# Nanobody mutations against a DUF1840 domain-containing protein

The target, a DUF1840 domain-containing protein from Pseudomonadota: MLVRFDSKVGAFSMFEKDARTMIKLMGHSDTIPGAILGADVEKTLQTFQTSLNEVAKQETQDRSTKSDDEEAEESVSVNRRAYPMLELLKKAAKHTETVMWDFDEKLV

The starting nanobody, numbered sequentially along its chain: EVQLVESGGGLVQAGESLRLSCAASGSISGFFSAGWYRQPPGKQREGVAAIYLSGSKKYAESVKGRFAISKANAKNTVYLQMNSLRPEDTAVYYCKVKLLTKTYWGQGTQVTVSS

Folding the sequences together gives this model.
């Protein structure tokens, strides 16, 4: 299922598995739906950036314990999948705008 | 608690237009999404159009270019402009609003398009 992250400053969607990873990286319980109030977005951005840095450190330490294909795909995928969330949080922090997420509308 | 009331349905001929309104009993300025769904006779309910907090809009392929969704936050109302109506658009049309963690549905309004 697709999850949409939406704010007055922008929006994007991703598959539920990746969305739950992003929500956890924000330091939020991985509940859907959810929201980060505009006043809290700057702290959430800082938490998200710190979480991405910790993931990168862990991947460097663990690369010898996984197959090259699996570990390489996971590490690249997490950083690349995180980019839309990082850009949205940056814009929302700049404008003090709330970010919300929920399962996207399924249209025929 | 929010109540949604649809209006503007009716019987029209193919090629004509209708405008549906969905009046909310409370503020909808903080909604995640608002949308229109329809249930054709003997079929399951299907999504037609949605408008999001960002102002982005989505449409079912079958209605693109003919239908337009909009909102008026000051009036707590969501609209569906339906142009170039076809007999296949015949259905009960429902308003849906996701407000924070709650989803609200209207009672529905009948749209019948005769050939």
């Amino acid at each position: 299922m697709l999850v949409r992250f939406d704010s007055k400053v922008g929006a994007f969607s991703m598959f539920e598995k990746d969305a739950r990873t992003m929500i956890k990286l924000m330091g939020h319980s991985d509940t859907i739906p959810g929201a980060i109030l505009g006043a809290d977005v700057e702290k959430t951005l800082q938490t998200f950036q710190t979480s991405l840095n910790e993931v990168a450190k862990q991947e460097t330490q663990d690369r010898s314990t996984k197959s090259d294909d699996e570990e390489a795909e996971e590490s690249v995928s997490v950083n690349r999948r995180a980019y839309p969330m990082l850009e949205l949080l940056k814009k929302a922090a700049k404008h003090t705008e709330t970010v919300m997420w929920d399962f996207d509308e399924k249209l025929v | 608690e929010v109540q949604l009331v649809e209006s503007g349905g009716g019987l029209v001929q193919a090629g004509e237009s209708l405008r549906l309104s969905c009046a909310a009993s409370g503020s909808i300025s903080g909604f995640f999404s608002a949308g229109w769904y329809r249930q054709p006779p003997g079929k399951q309910r299907e999504g037609v159009a949605a408008i999001y907090l960002s102002g982005s809009k989505k449409y079912a392929e079958s209605v693109k270019g003919r239908f337009a969704i909009s909102k008026a936050n000051a009036k707590n109302t969501v609209y569906l402009q339906m142009n170039s109506l076809r007999p296949e658009d015949t259905a009960v049309y429902y308003c849906k609003v996701k407000l924070l963690t709650k989803t609200y549905w209207g009672q529905g309004t009948q749209v019948t398009v005769s050939s």

All structures and binding outcomes here come from prediction, and none has been measured.

## F32H and Y52P

What happens when the starting nanobody takes F32H and Y52P?

Prediction: Binding is greatly reduced. The binder's F32 lies against target R4, D6 and M100–D102, while its Y52 contacts target R4, D104 and E105. The variant cannot be placed reliably, so its contacts are unknown, and neither mutation can be singled out.

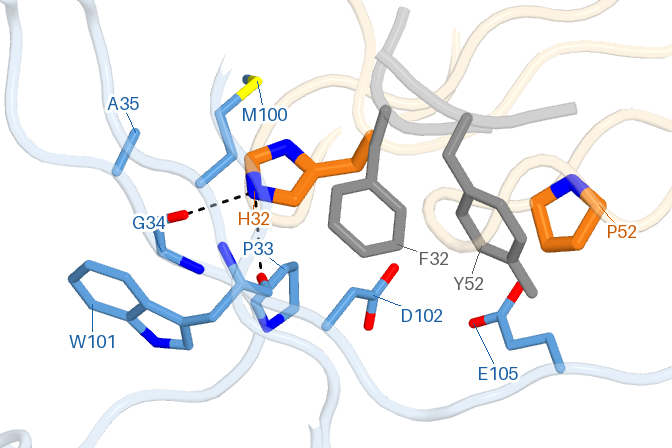
F32H and Y52P near target M100–D102 and E105, with old side chains gray, new ones orange and target residues blue. In every panel, a dashed line is a polar contact in that particular model; a bond that most other predictions lack is treated as absent in the text.

## A50L and Y52F

How does the starting design respond to A50L and Y52F in CDR2?

Prediction: Binding is improved, and this variant becomes the parent. Leucine keeps alanine's contact with target E105 and also reaches L107, a plausible hydrophobic gain. Phenylalanine stays against target R4 but gives up tyrosine's hydrogen bond to D104 and its contact with E105.

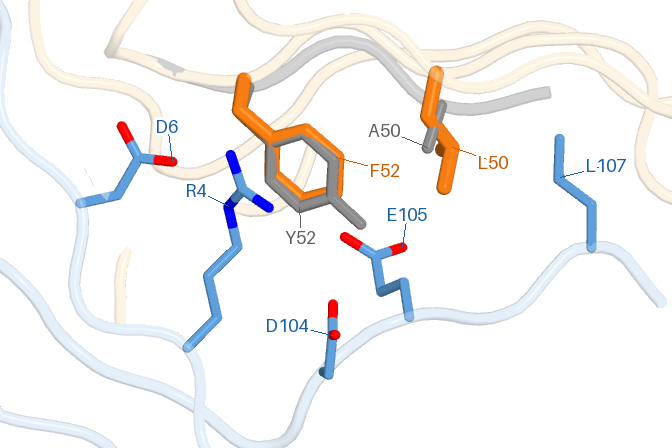
A50L and Y52F with target R4, D104, E105 and L107.

## L50A and L100I

What if L50A is combined with L100I?

Prediction: The calculation disfavors the pair. Alanine loses touch with target L107, while the CDR3 isoleucine trades target G34 for A35 and M100. The lost hydrophobic contact may be the cost, though the mutations are not separated.

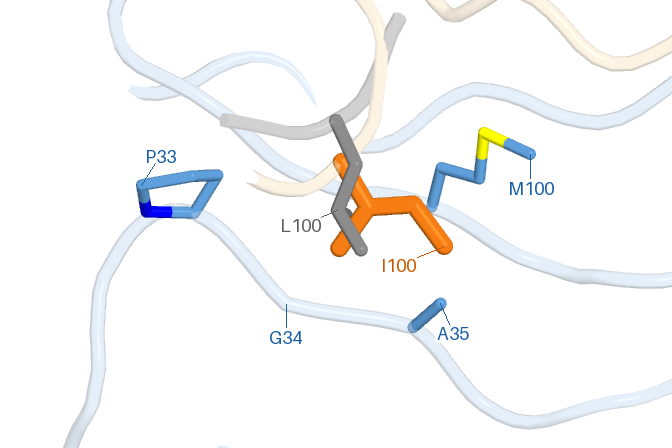
L100I beside target G34, A35 and M100.

## S33H and T101S

Do S33H and T101S make a difference?

Prediction: Binding is essentially unchanged, and the parent stays. Histidine swaps serine's hydrogen bond to target E105 for one to D6 and touches target M100, but the binder's F32 loses R4, D6 and M100. Gains and losses may cancel. Binder position 101 only grazes target P33 either way.

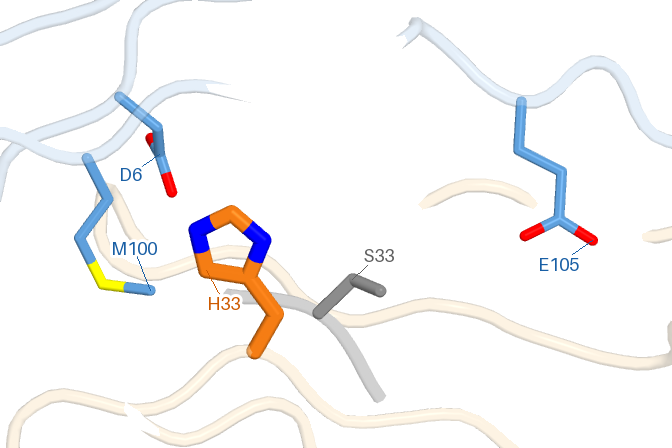
S33H with target D6, M100 and E105.

## S54E

How does S54E fare in CDR2?

Prediction: Binding is reduced. Glutamate gains a salt bridge to target R4, touches G10 and A11, and keeps the backbone hydrogen bond to D6. However, serine's side-chain bond to D6 disappears, and the new contacts apparently fail to compensate.

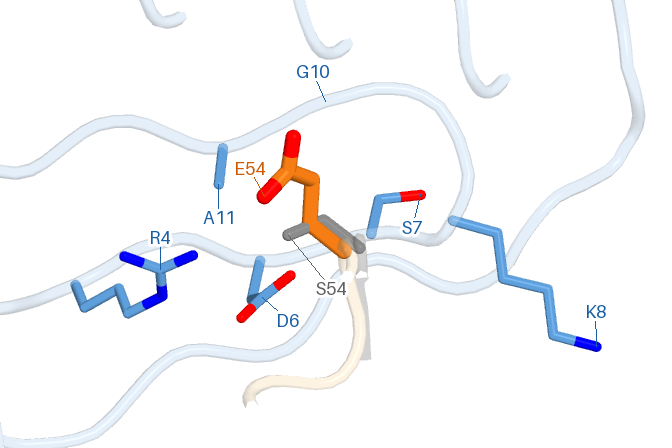
S54E among target R4, D6, G10 and A11.

## L50Y and K98T

What follows from L50Y with K98T?

Prediction: The calculation strongly disfavors this variant. Tyrosine retains target E105 but loses L107, and threonine cannot replace lysine's salt bridge to target D102. The binder shifts, pulling its F32 away from target R4, D6 and M100. Either the bulkier ring or the missing charge could be responsible.

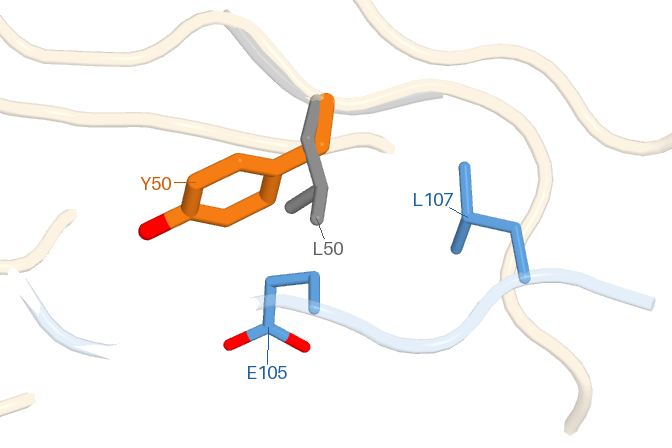
L50Y near target E105 and L107, with the old binder laid onto the new pose.

## S54R and T101G

What do S54R and T101G do together?

Prediction: Binding is sharply reduced. Arginine lies along target K8, G10 and A11 without serine's hydrogen bonding to D6, and glycine only brushes target P33 and D102. Losing the hold on D6 is a likely cause, although glycine may also loosen CDR3.

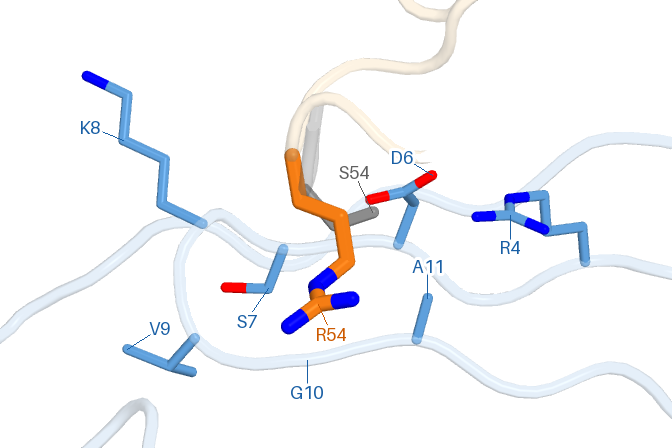
S54R with target D6, K8, G10 and A11.

## Y59E

Does Y59E matter?

Prediction: Binding is about the same, so the parent is kept. Both side chains merely skim target L107, which probably explains why such different chemistry is tolerated.

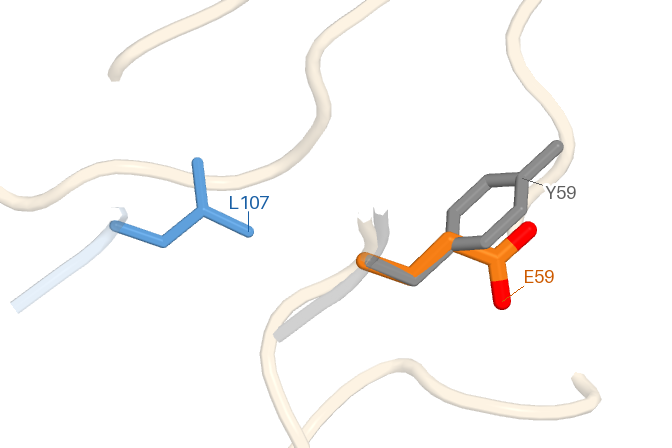
Y59E beside target L107.

## L100V

What is the effect of L100V in CDR3?

Prediction: The calculation favors it, making this the new parent. Valine touches target G34, as leucine does. Elsewhere, binder Y37 replaces S33 in hydrogen bonding to target E105, and binder E61 gains a backbone bond with target V108. The shorter side chain may let the nanobody settle better.

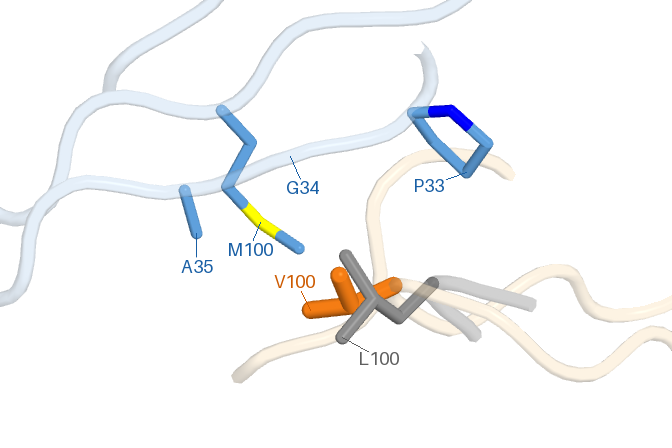
L100V near target P33, G34 and M100.

## F31Y and K58H

How does the parent take F31Y and K58H?

Prediction: Binding is reduced. Either ring at binder position 31 has only glancing contact with target M100. Histidine, however, loses lysine's salt bridge to target D104, its hydrogen bond to the E105 backbone and its close fit against L107. That makes K58H the likelier cause, even though lysine sits near the positive target R4.

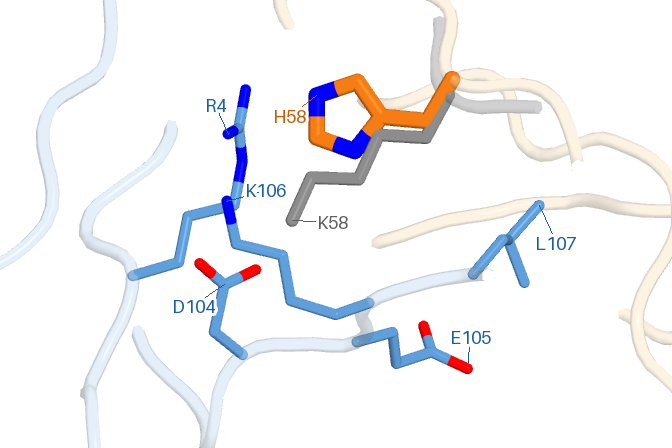
K58H with target R4, D104, E105 and L107.

## F31L and L53P

What comes of F31L with L53P?

Prediction: The pair is disfavored by the calculation. The new leucine reaches target K8 and T98, but proline keeps only D6 from a patch that also includes target S7, K8 and M100. Proline's rigid ring may suit this part of CDR2 poorly.

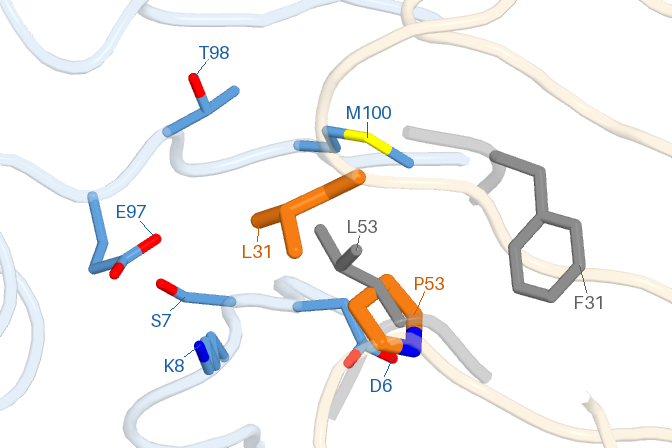
F31L and L53P near target D6, K8, T98 and M100.

## G30Q and Y59F

Do G30Q and Y59F alter the picture?

Prediction: Binding is effectively unchanged, and neither is carried forward. Glutamine adds faint contact with target K8 and T98 to glycine's brush with M100. Phenylalanine, like tyrosine, hardly meets target L107. Both positions appear peripheral.

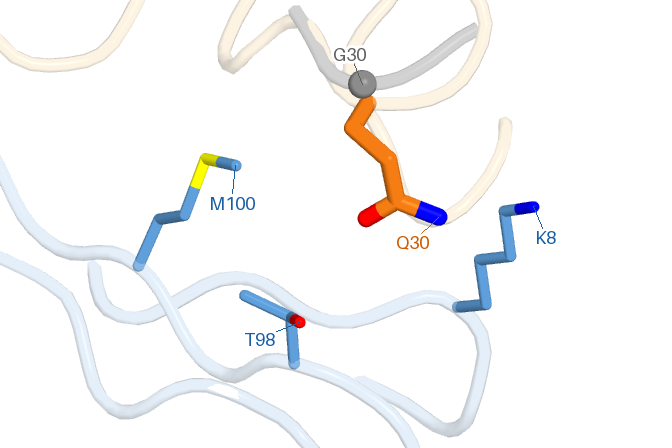
G30Q near target K8, T98 and M100.

## L50T

What does L50T do on its own?

Prediction: Binding is greatly reduced. Threonine gains a hydrogen bond to target E105 but loses leucine's contact with L107. This isolated change suggests that hydrophobic reach matters more here than an added polar bond.

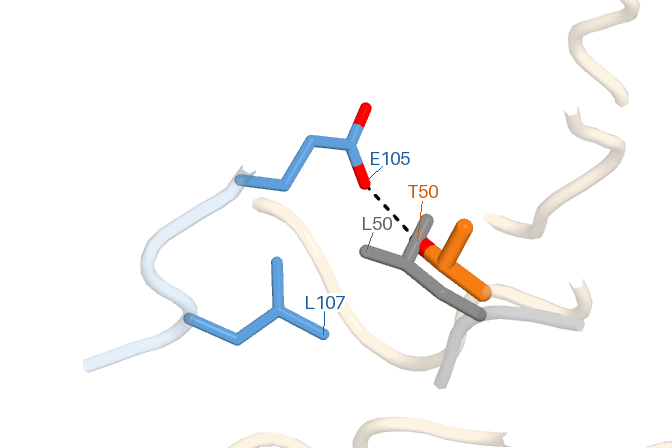
L50T with target E105 and L107.

## S29Y and F32M

How do S29Y and F32M play out in CDR1?

Prediction: The calculation weighs heavily against them. Tyrosine turns a faint contact with target K8 into a close, hydrogen-bonded one. Methionine keeps target M100–D102 but loses R4 and D6, perhaps because a flexible chain covers less of this surface than a flat ring.

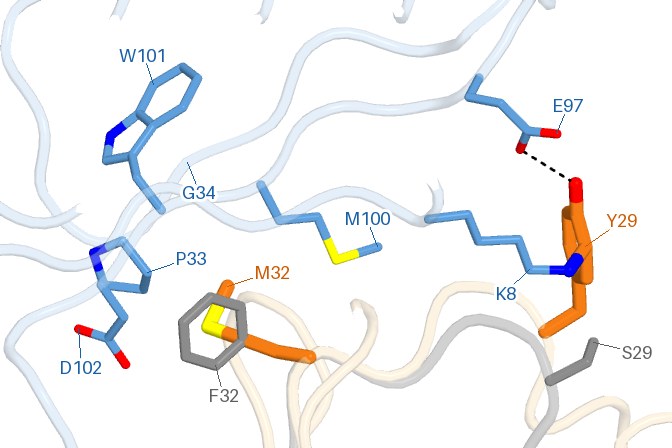
S29Y and F32M with target K8, M100, W101 and D102.

## L50I

And what about L50I?

Prediction: Binding is roughly unchanged, so leucine stays. Isoleucine touches both target E105 and L107, consistent with a need for an aliphatic side chain of this size.

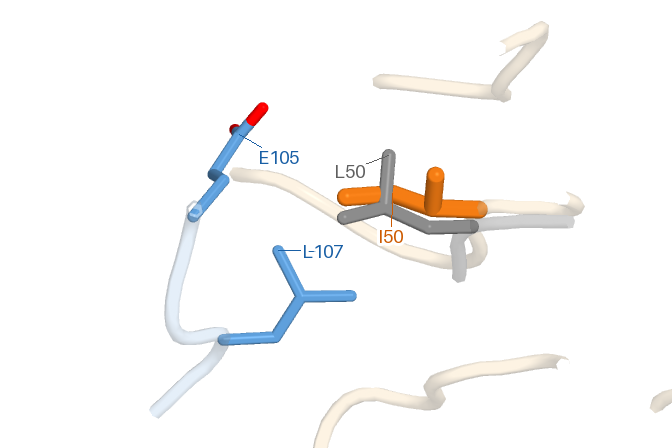
L50I beside target E105 and L107.

## A34L and L53Q

What results from A34L with L53Q?

Prediction: Binding is improved, and both pass into the parent. Glutamine keeps leucine's contacts with target K8 and M100, and a backbone hydrogen bond forms to D6. Binder S54 gains a backbone bond with target S7 and contact with G10. Binder position 34 makes no lasting target contact, so any contribution is probably indirect, and credit cannot be divided.

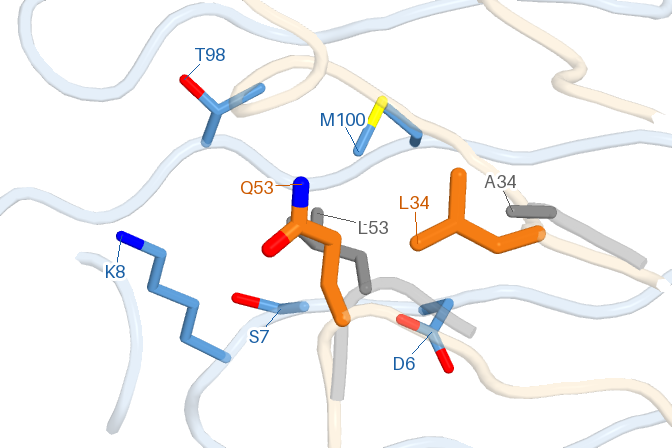
A34L and L53Q with target D6, S7, K8 and M100.

## F32Y and V100Y

How does the parent respond to F32Y and V100Y?

Prediction: Binding is reduced. The binder's Y32 hydrogen bonds to the backbone of target R4 and retains M100–D102. Its Y100 leaves target P33 and G34 for A35 and L37. The large ring may fit valine's site poorly, but the contacts do not settle the cause.

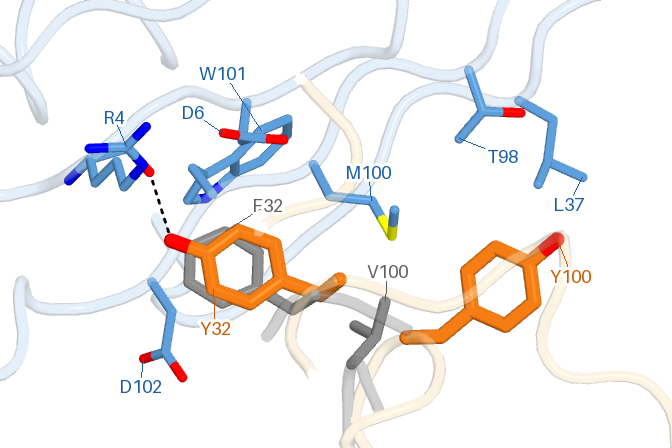
F32Y and V100Y near target R4, L37 and M100–D102.

## S54D

What happens with S54D?

Prediction: It is strongly disfavored by the calculation. Aspartate forms a salt bridge with target R4, but replaces serine's hydrogen bonding to D6 with a negative charge beside that acid. As with glutamate, gaining R4 seems a poor trade for D6.

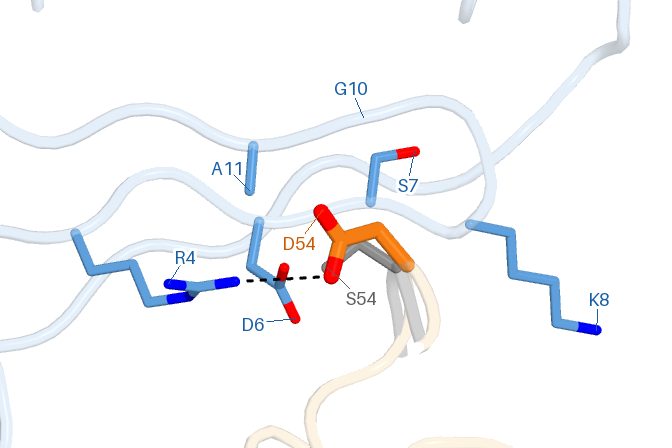
S54D with target R4, D6, S7 and G10.

## F32R and S54D

What if F32R accompanies S54D?

Prediction: Binding is greatly reduced. Arginine forms salt bridges with target D6 and E105, but loses phenylalanine's contact with W101 and brings positive charge near target R4. Aspartate again lacks serine's hydrogen bonding to D6. Since S54D is strongly disfavored alone, this shows only that F32R does not rescue it.

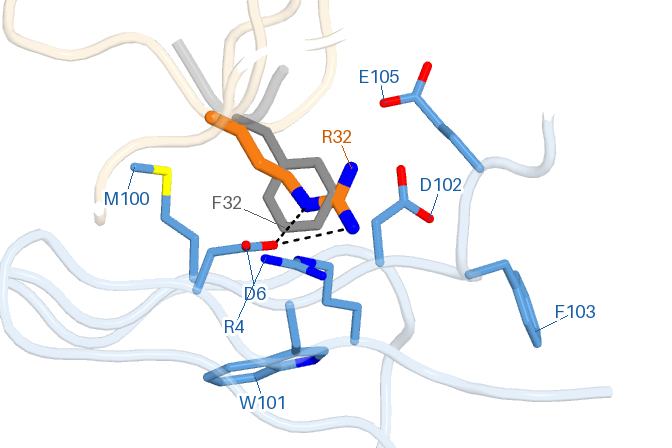
F32R among target R4, D6, W101 and E105.

## What the target wants

The best design carries A34L, A50L, Y52F, L53Q and L100V. Its modelled interface is confident, and its predicted binding is greatly improved over the start.

Its sequence: EVQLVESGGGLVQAGESLRLSCAASGSISGFFSLGWYRQPPGKQREGVALIFQSGSKKYAESVKGRFAISKANAKNTVYLQMNSLRPEDTAVYYCKVKLVTKTYWGQGTQVTVSS

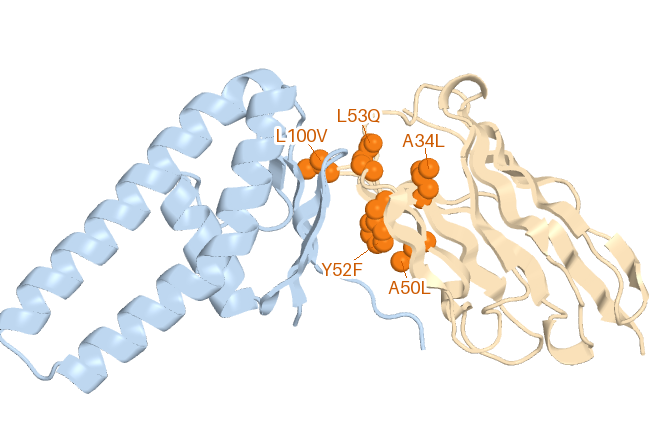
The final complex, with the target pale blue, the binder pale orange and side chains that differ from the start as orange spheres.

In CDR2, the predictions favor leucine or isoleucine at binder position 50 to reach target L107, and a small, neutral serine at 54 to hydrogen bond with target D6. Between them, binder F52 rests against target R4 and D6, and Q53 against K8 and M100.

The favored design also keeps the ring of binder F32 across target R4 and M100–D102, though every replacement comes paired with another mutation. In CDR3, compact valine is preferred to leucine at binder position 100, beside target P33, G34 and M100.

The target's acidic stretch is met by lysines: binder K98 pairs with D102, K58 with D104 and the untested K96 with E105. In the framework, binder Y37 hydrogen bonds to target E105, and the E61 backbone to target V108. Binder positions 30 and 59 appear tolerant.

The calculation argues against threonine at binder position 50 and charged residues at 54. With less certainty, it disfavors proline in CDR2, replacing F32 and removing K58 or K98. A new salt bridge or hydrogen bond does not appear to repay the loss of target D6 or L107.